The target was a hemerythrin domain-containing protein from Flavobacterium, with the sequence: MEVKKPLKRNPAIVTFSKDHHFALLLVWKIREGLKKEIETSRISNYIIHFFDTDLIFHFEEEETLLFSKLPSDNLLRLQAEEEHKLIKLEIDALRNNPEDKVGIENLANILEKHIRFEERELFNYLQEIFTEDELAAVAEAMEARTRDHEIIWKDEFWIVTK

The starting design was a 74-residue minibinder: QTDEERLEEYKRRLQRITRKEARKVYREARRIYRRQRDPKLRRELKEFLKAFKSFMKAIEAYYAAFGGDDEDDQ

The site comprised a helical surface of the target, including His21, Phe22, Leu24, Leu25, Trp28 and Glu119, and a loop bearing Glu156, Trp158 and Ile159. The binder met it mainly through its first and third helices and the loops following them. All structures and effects were computed, not measured by experiment. Each variant was compared with its parent, the best design up to that point.

## Variant 1: position 16

Glycine was put in place of Arg16, a residue of the binder's first helix that packed against target Phe22 and His149 and formed a salt bridge with Asp54. With this substitution, the binder was predicted to grip the target worse, and the parent was kept. No reliable pose emerged. Glycine can supply neither the charge nor the packing, and it may also have destabilized the helix.

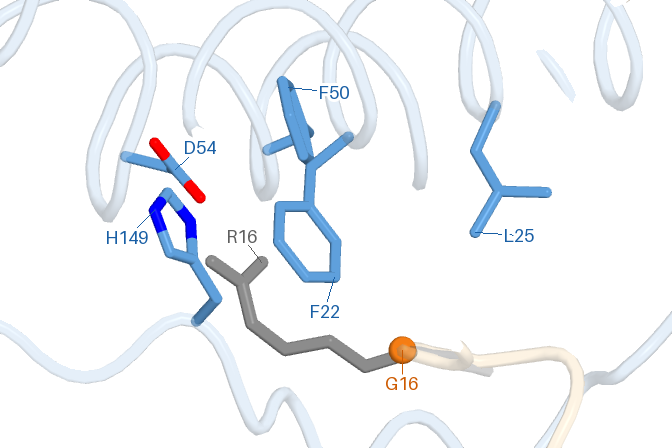
Glycine in place of Arg16 near target Phe22, Asp54 and His149, with the old side chain gray, the new one orange and target residues blue. Throughout, dashed lines are the polar contacts of just the one model drawn; the text follows the consensus of the predictions, so the two can differ.

## Variant 2: position 15

Methionine replaced Gln15, also in the first helix. The glutamine packed against target Ile152, Trp153, Glu156 and Trp158, and hydrogen-bonded to Glu156 and the Trp153 backbone. Its own backbone bonded to Lys29. Relative to the parent, the substitution was predicted to strongly disfavor complex formation, and it was dropped. The variant could not be placed with confidence. Methionine is similar in length but has no amide, which suggested that the side-chain hydrogen bonds mattered.

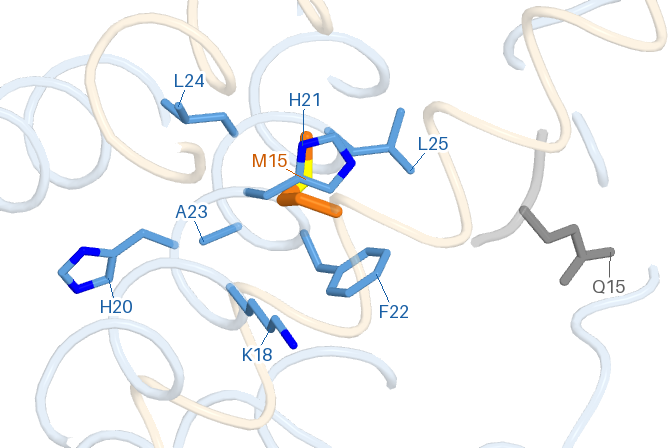
Methionine in place of Gln15, laid onto the parent's pose, with target His21, Phe22 and Leu25.

## Variant 3: positions 14 and 48

This variant carried histidine in place of Leu14 and tyrosine in place of Phe48. The leucine, in the first helix, lay against target Trp28 and Trp158, while the phenylalanine, in the third, only grazed Ile159. Once both were substituted, the binder was expected to bind much more loosely, so the parent stood. Its position on the target became uncertain. A polar imidazole might fit poorly against the tryptophans, but this variant alone could not separate the two substitutions.

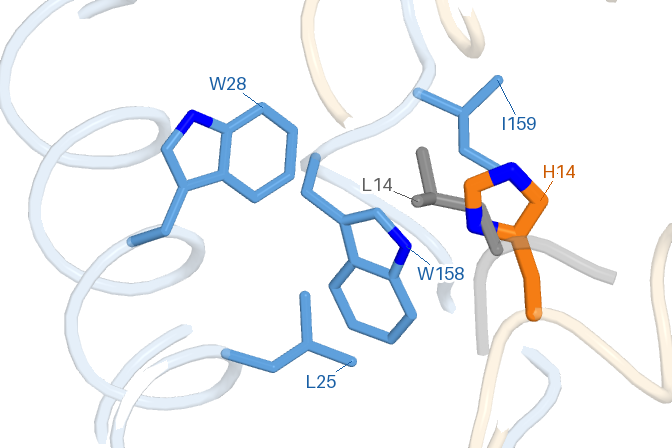
Histidine in place of Leu14, with target Trp28, Trp158 and Ile159.

## Variant 4: positions 59 and 66

Valine replaced Ile59, which packed from the third helix onto target His21 and Leu24. Methionine replaced Phe66, which lay against Glu119 from the following loop. Judged against the parent, the pair conferred greatly diminished predicted binding and was discarded. No dependable pose was found. A shorter side chain at 59 or the loss of the ring at 66 could each have loosened the packing.

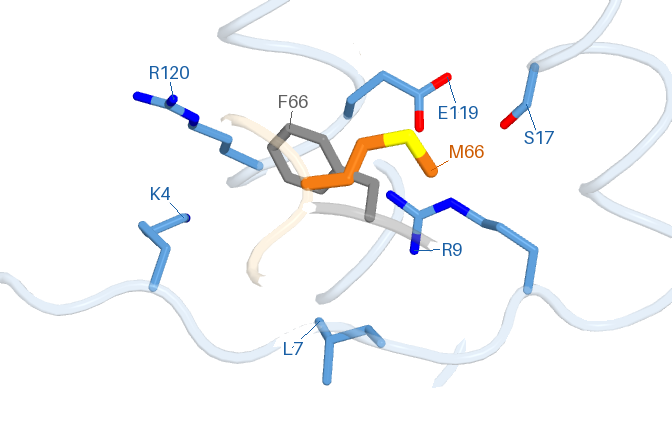
Methionine in place of Phe66, laid onto the parent's pose, with target Glu119 and Arg120.

## Variant 5: position 14

Glutamate was put in place of Leu14, the binder's contact with target Trp28 and Trp158. Swapped into the parent, it severely impaired predicted binding and was not retained. The model gave no clear placement. Burying a carboxylate against two indole rings would cost it its hydration, so this position probably needed a nonpolar side chain.

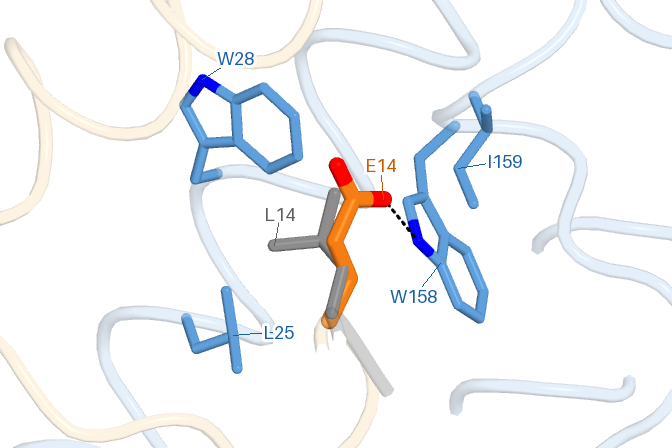
Glutamate in place of Leu14, with target Leu25, Trp28 and Trp158.

## Variant 6: position 48

Tyrosine was introduced alone in place of Phe48, which made only marginal contact with target Ile159. With this substitution, the binder was predicted to grip the target better, and the variant became the parent. Tyr48 now packed properly against Ile159, perhaps because the hydroxyl helped seat the ring beside the loop. The result also pointed to His14 as the likely liability in variant 3.

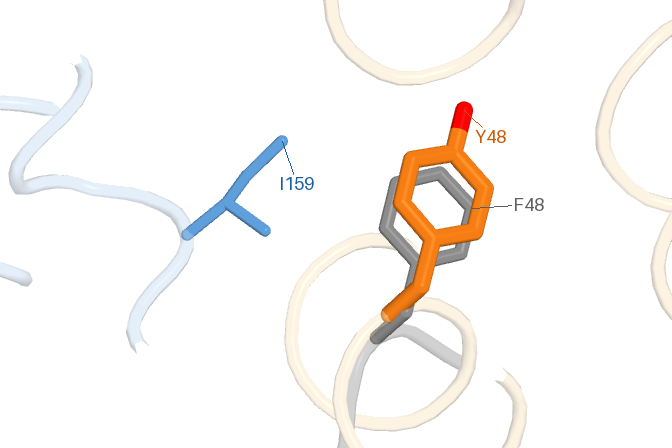
Tyrosine in place of Phe48, with target Ile159.

## Variant 7: positions 43 and 66

Glutamate replaced Arg43, a third-helix residue that just reached target Lys162, and histidine replaced Phe66. In the current parent, that phenylalanine packed against target Leu24, Ile115, Arg116 and Glu119. Relative to the parent, the pair was predicted to strongly disfavor complex formation and was rejected. No trustworthy pose resulted. The smaller, more polar ring at 66 was the likelier cause, given how much the phenylalanine touched, but it was not tested alone.

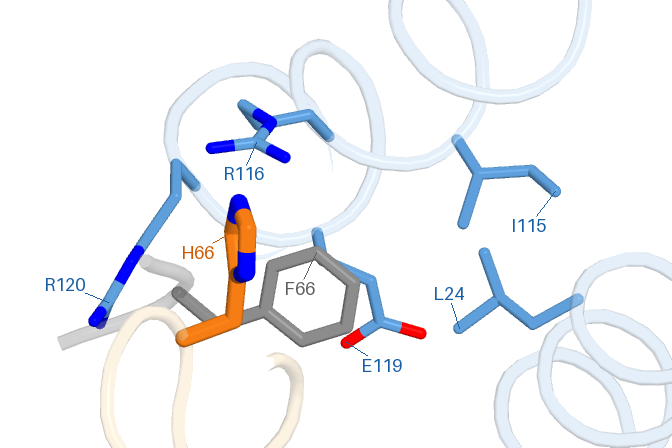
Histidine in place of Phe66, with target Leu24, Ile115, Arg116 and Glu119.

## Variant 8: position 20

Aspartate was put in place of Lys20, a second-helix residue with no persistent target contact. Once this was done, the binder was expected to bind about as before, and the parent was kept. Asp20 likewise stayed clear of the target, which probably explained why reversing the charge mattered so little.

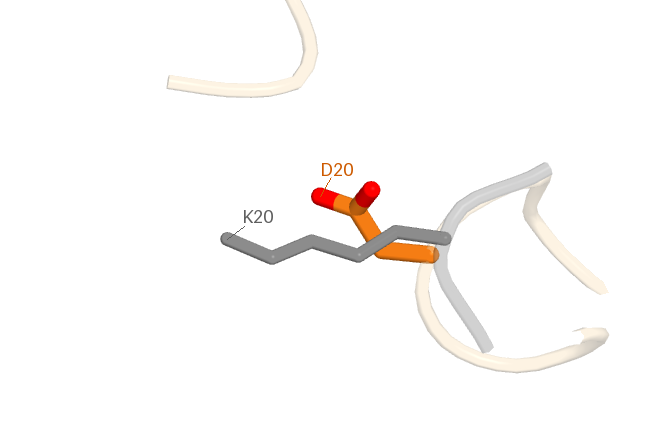
Aspartate in place of Lys20, with no target residue near enough to draw.

## Variant 9: position 55

Glutamine replaced Phe55, which packed from the third helix against target Leu25 and Trp28. Judged against the parent, it conferred improved predicted binding and was carried forward. Gln55 kept both partners while its surroundings adjusted. Binder Arg12 gained contact with Ile152, Ile59 with Leu25 and Tyr62 with Val27, whereas Leu14 left both tryptophans and Ile59 left His21. A slimmer, more flexible side chain may have let the helix settle more favorably.

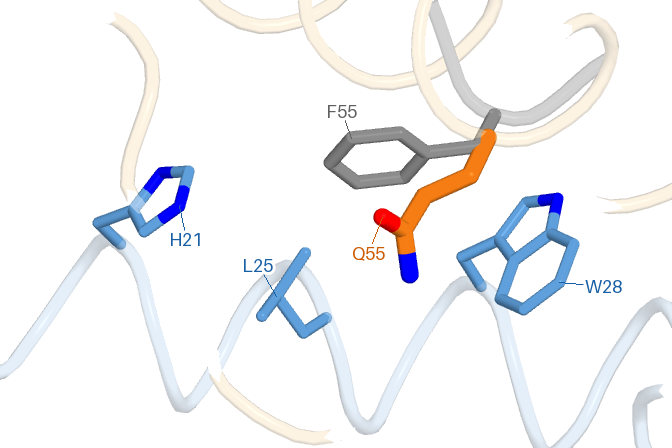
Glutamine in place of Phe55, with target His21, Leu25 and Trp28.

## Variant 10: position 63

Phenylalanine was put in place of Tyr63, a third-helix residue that hydrogen-bonded to target His21 and packed against His21 and Leu24. Swapped into the parent, it sharply impaired predicted binding and was set aside. The pose was no longer well defined. Since only the hydroxyl was removed, its bond to His21 appeared important in this parent.

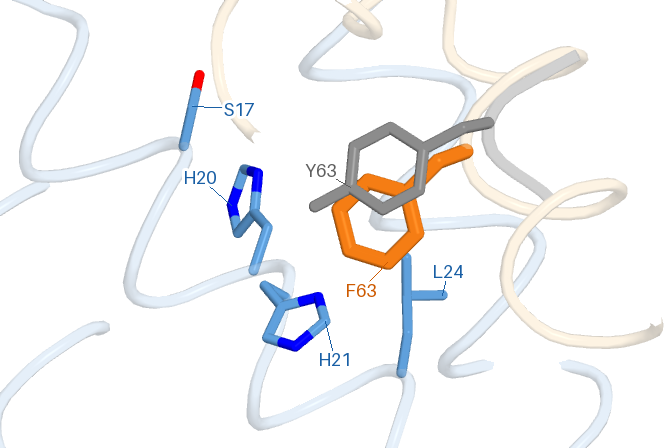
Phenylalanine in place of Tyr63, laid onto the parent's pose, with target His21 and Leu24.

## Variant 11: positions 24 and 47

Arginine replaced Lys24, which had no stable target contact from the second helix. Aspartate replaced Glu47, which brushed target Ile159 and Val160 from the third. With both, the binder was predicted to grip the target about the same, and neither was kept. Arg24 remained out of contact, while Asp47 packed against Val160 and Thr161. Both substitutions preserved charge at peripheral positions, consistent with the lack of effect.

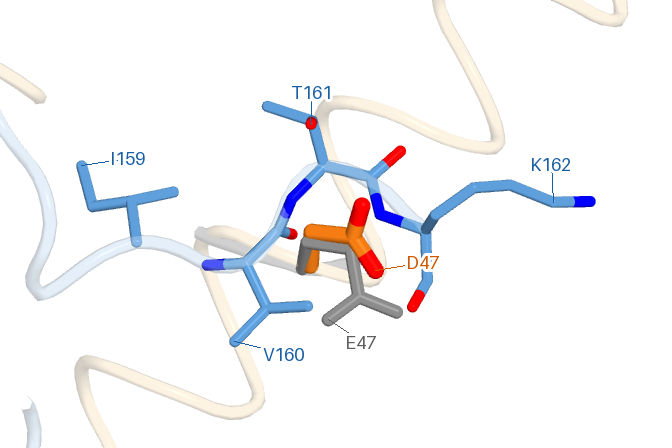
Aspartate in place of Glu47, with target Ile159, Val160 and Thr161.

## Variant 12: position 55

Methionine was put in place of Gln55, which rested on target Leu25 and Trp28. Relative to the parent, it seemed in the model to leave complex formation essentially unaffected, so glutamine stayed. Met55 made the same contacts, although binder Tyr63 lost its packing against His21. The earlier gain over phenylalanine therefore probably reflected a flexible, unbranched shape more than polarity.

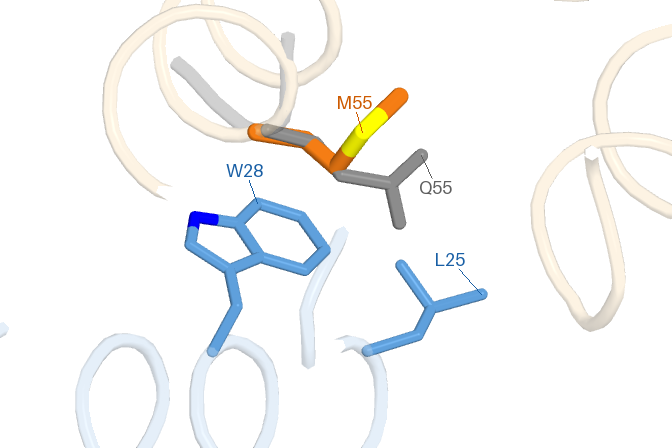
Methionine in place of Gln55, with target Leu25 and Trp28.

## Variant 13: positions 14 and 66

Glutamate in place of Leu14 was combined with histidine in place of Phe66. The leucine now packed against target Ile159, and the phenylalanine against Leu24, Ile115, Arg116 and Glu119. Once both were replaced, the binder was expected to bind far more loosely, and the parent was retained. No convincing pose was obtained. Both substitutions made a hydrophobic contact polar, and Glu14 had already been damaging alone in an earlier parent, so the contribution of His66 remained unknown.

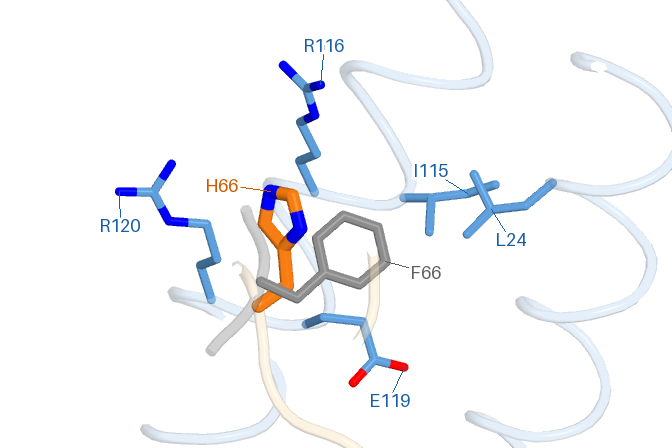
Histidine in place of Phe66, with target Leu24, Ile115, Arg116 and Glu119.

## Variant 14: positions 47 and 66

Serine replaced Glu47, at the edge of target Ile159 and Val160, and asparagine replaced Phe66, on the patch formed by Leu24, Ile115, Arg116 and Glu119. Judged against the parent, the pair conferred much weaker predicted binding and was abandoned. The complex could not be modelled reliably. A small amide would cover this patch poorly. Every replacement of Phe66 had now fared badly, though always alongside another substitution.

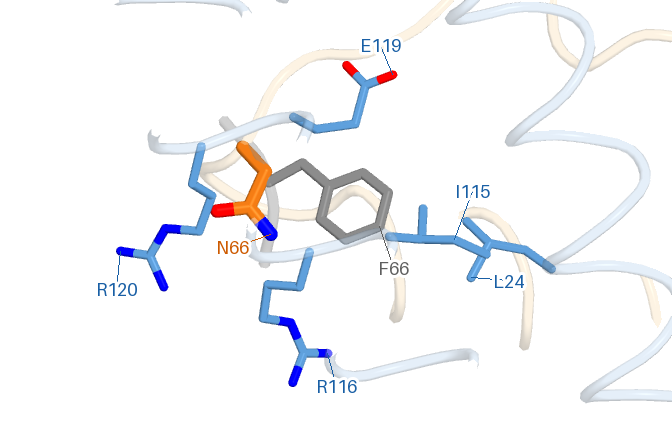
Asparagine in place of Phe66, with target Leu24, Ile115, Arg116 and Glu119.

## Variant 15: positions 48 and 54

Methionine replaced Tyr48, which packed against target Ile159. Tyrosine replaced Ser54, a third-helix residue that lay against target Trp28 and hydrogen-bonded to both Trp28 and Glu32. Swapped into the parent, the two greatly impaired predicted binding and were not kept. The binder had no settled pose. A bulky ring may not have fitted where serine sat, but the loss of Tyr48 could also have been responsible.

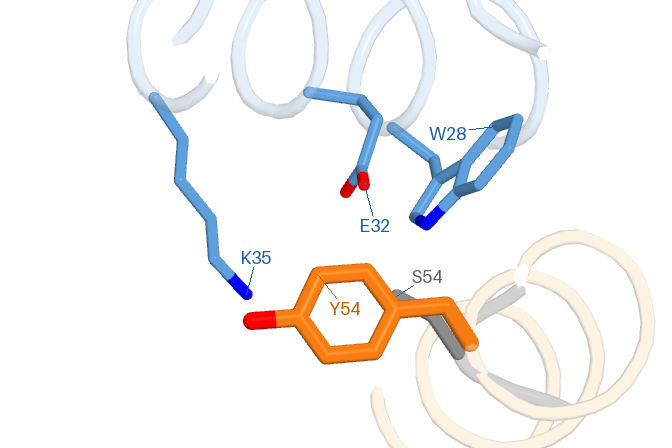
Tyrosine in place of Ser54, laid onto the parent's pose, with target Trp28, Glu32 and Lys35.

## Variant 16: positions 62 and 65

Phenylalanine replaced Tyr62 and glycine replaced Ala65, both late in the third helix. The tyrosine packed against target Leu24, Val27 and Glu112 and hydrogen-bonded to Arg31, while the alanine lightly touched Arg116 and Arg120. With both substitutions, the binder was predicted to grip the target better, and this variant became the parent.

Phe62 packed against Leu24, Glu112, Ile115 and Arg116, and the Gly65 backbone hydrogen-bonded to Arg120. Binder Ile59 regained His21, while Tyr63 lost its contacts with His21 and Phe66 left Leu24. Losing the hydroxyl may have freed the ring to move toward Ile115, and glycine may have let the backbone approach Arg120. Neither effect was isolated.

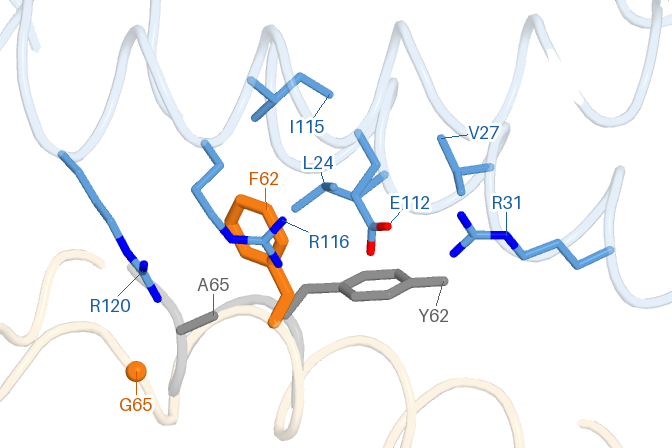
Phenylalanine in place of Tyr62 and glycine in place of Ala65, with target Leu24, Arg31, Ile115, Arg116 and Arg120.

## Variant 17: positions 17 and 47

Alanine replaced Ile17, a loop residue whose backbone hydrogen-bonded to target His21, and aspartate replaced Glu47, which barely reached Val160. Relative to the parent, the pair was predicted to favor complex formation, and both were adopted.

Ala17 kept the backbone bond, and Asp47 only skimmed Ile159 and Thr161. The pose shifted: binder Tyr48 gained a hydrogen bond to Glu156 and Met56 packed against His21, while Lys11 and Leu14 left Ile159 and Arg12 left Ile152. The smaller side chain at 17 may have permitted this movement, but the local contacts did not explain the gain or show which substitution caused it.

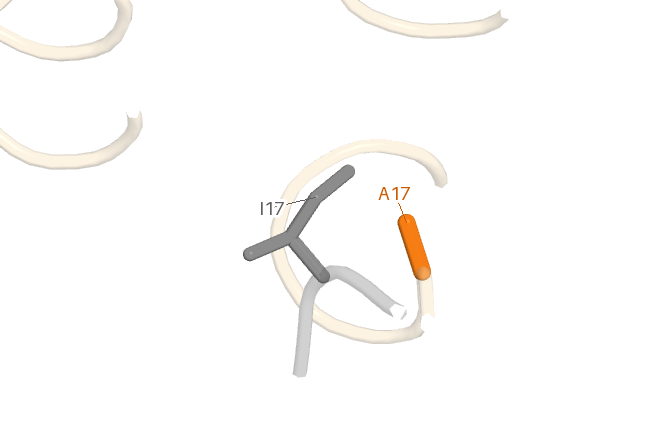
Alanine in place of Ile17, with no target residue near enough to draw.

## Variant 18: position 71

Aspartate was put in place of Glu71, in the binder's acidic tail, where it made no lasting target contact. Once it was introduced, the binder was expected to bind much as before, and the parent was kept. Asp71 also made no steady contact, so shortening the side chain presumably left the interface undisturbed.

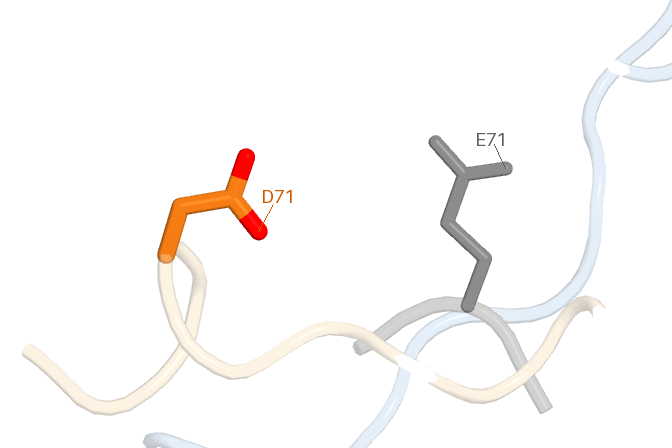
Aspartate in place of Glu71, with the parent laid onto the variant's pose and no target residue near enough to draw.

## Final design and requirements of the site

Variant 17 was the best design overall, with a confidently modelled interface and far better predicted binding than the start. It carried Ala17, Asp47, Tyr48, Gln55, Phe62 and Gly65, giving the sequence: QTDEERLEEYKRRLQRATRKEARKVYREARRIYRRQRDPKLRRELKDYLKAFKSQMKAIEAFYAGFGGDDEDDQ

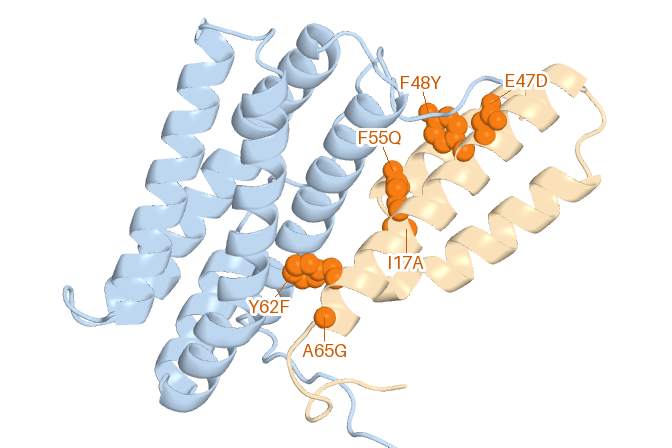
The final complex, with the target pale blue, the binder pale orange and side chains that differ from the start as orange spheres.

The predictions favored an interface carried mainly by the binder's third helix and the adjoining loop. Nonpolar surface from Met56, Ile59, Phe62 and Tyr63 covered target His21, Leu24, Leu25 and Ile115, and Phe66 lay against Glu119 and Arg120. Beside target Trp28, the preferred residues were a flexible glutamine or methionine at 55 and, on less direct evidence, a small hydrogen-bonding serine at 54. The target's loop favored Gln15 and Tyr48, which both hydrogen-bonded to Glu156, with the tyrosine also packing against Ile159. The backbone at 17 bonded to target His21, and Thr18 packed against His21 and Phe22.

The predictions argued against a polar or charged residue at 14, glycine at 16, and removal of the Gln15 amide or the Tyr63 hydroxyl, although several of the contacts involved changed as the pose evolved. Replacing Phe66 or enlarging Ser54 also appeared risky, on the evidence of paired substitutions only. The changes tried at 20, 24 and 71, away from the target, offered no predicted benefit.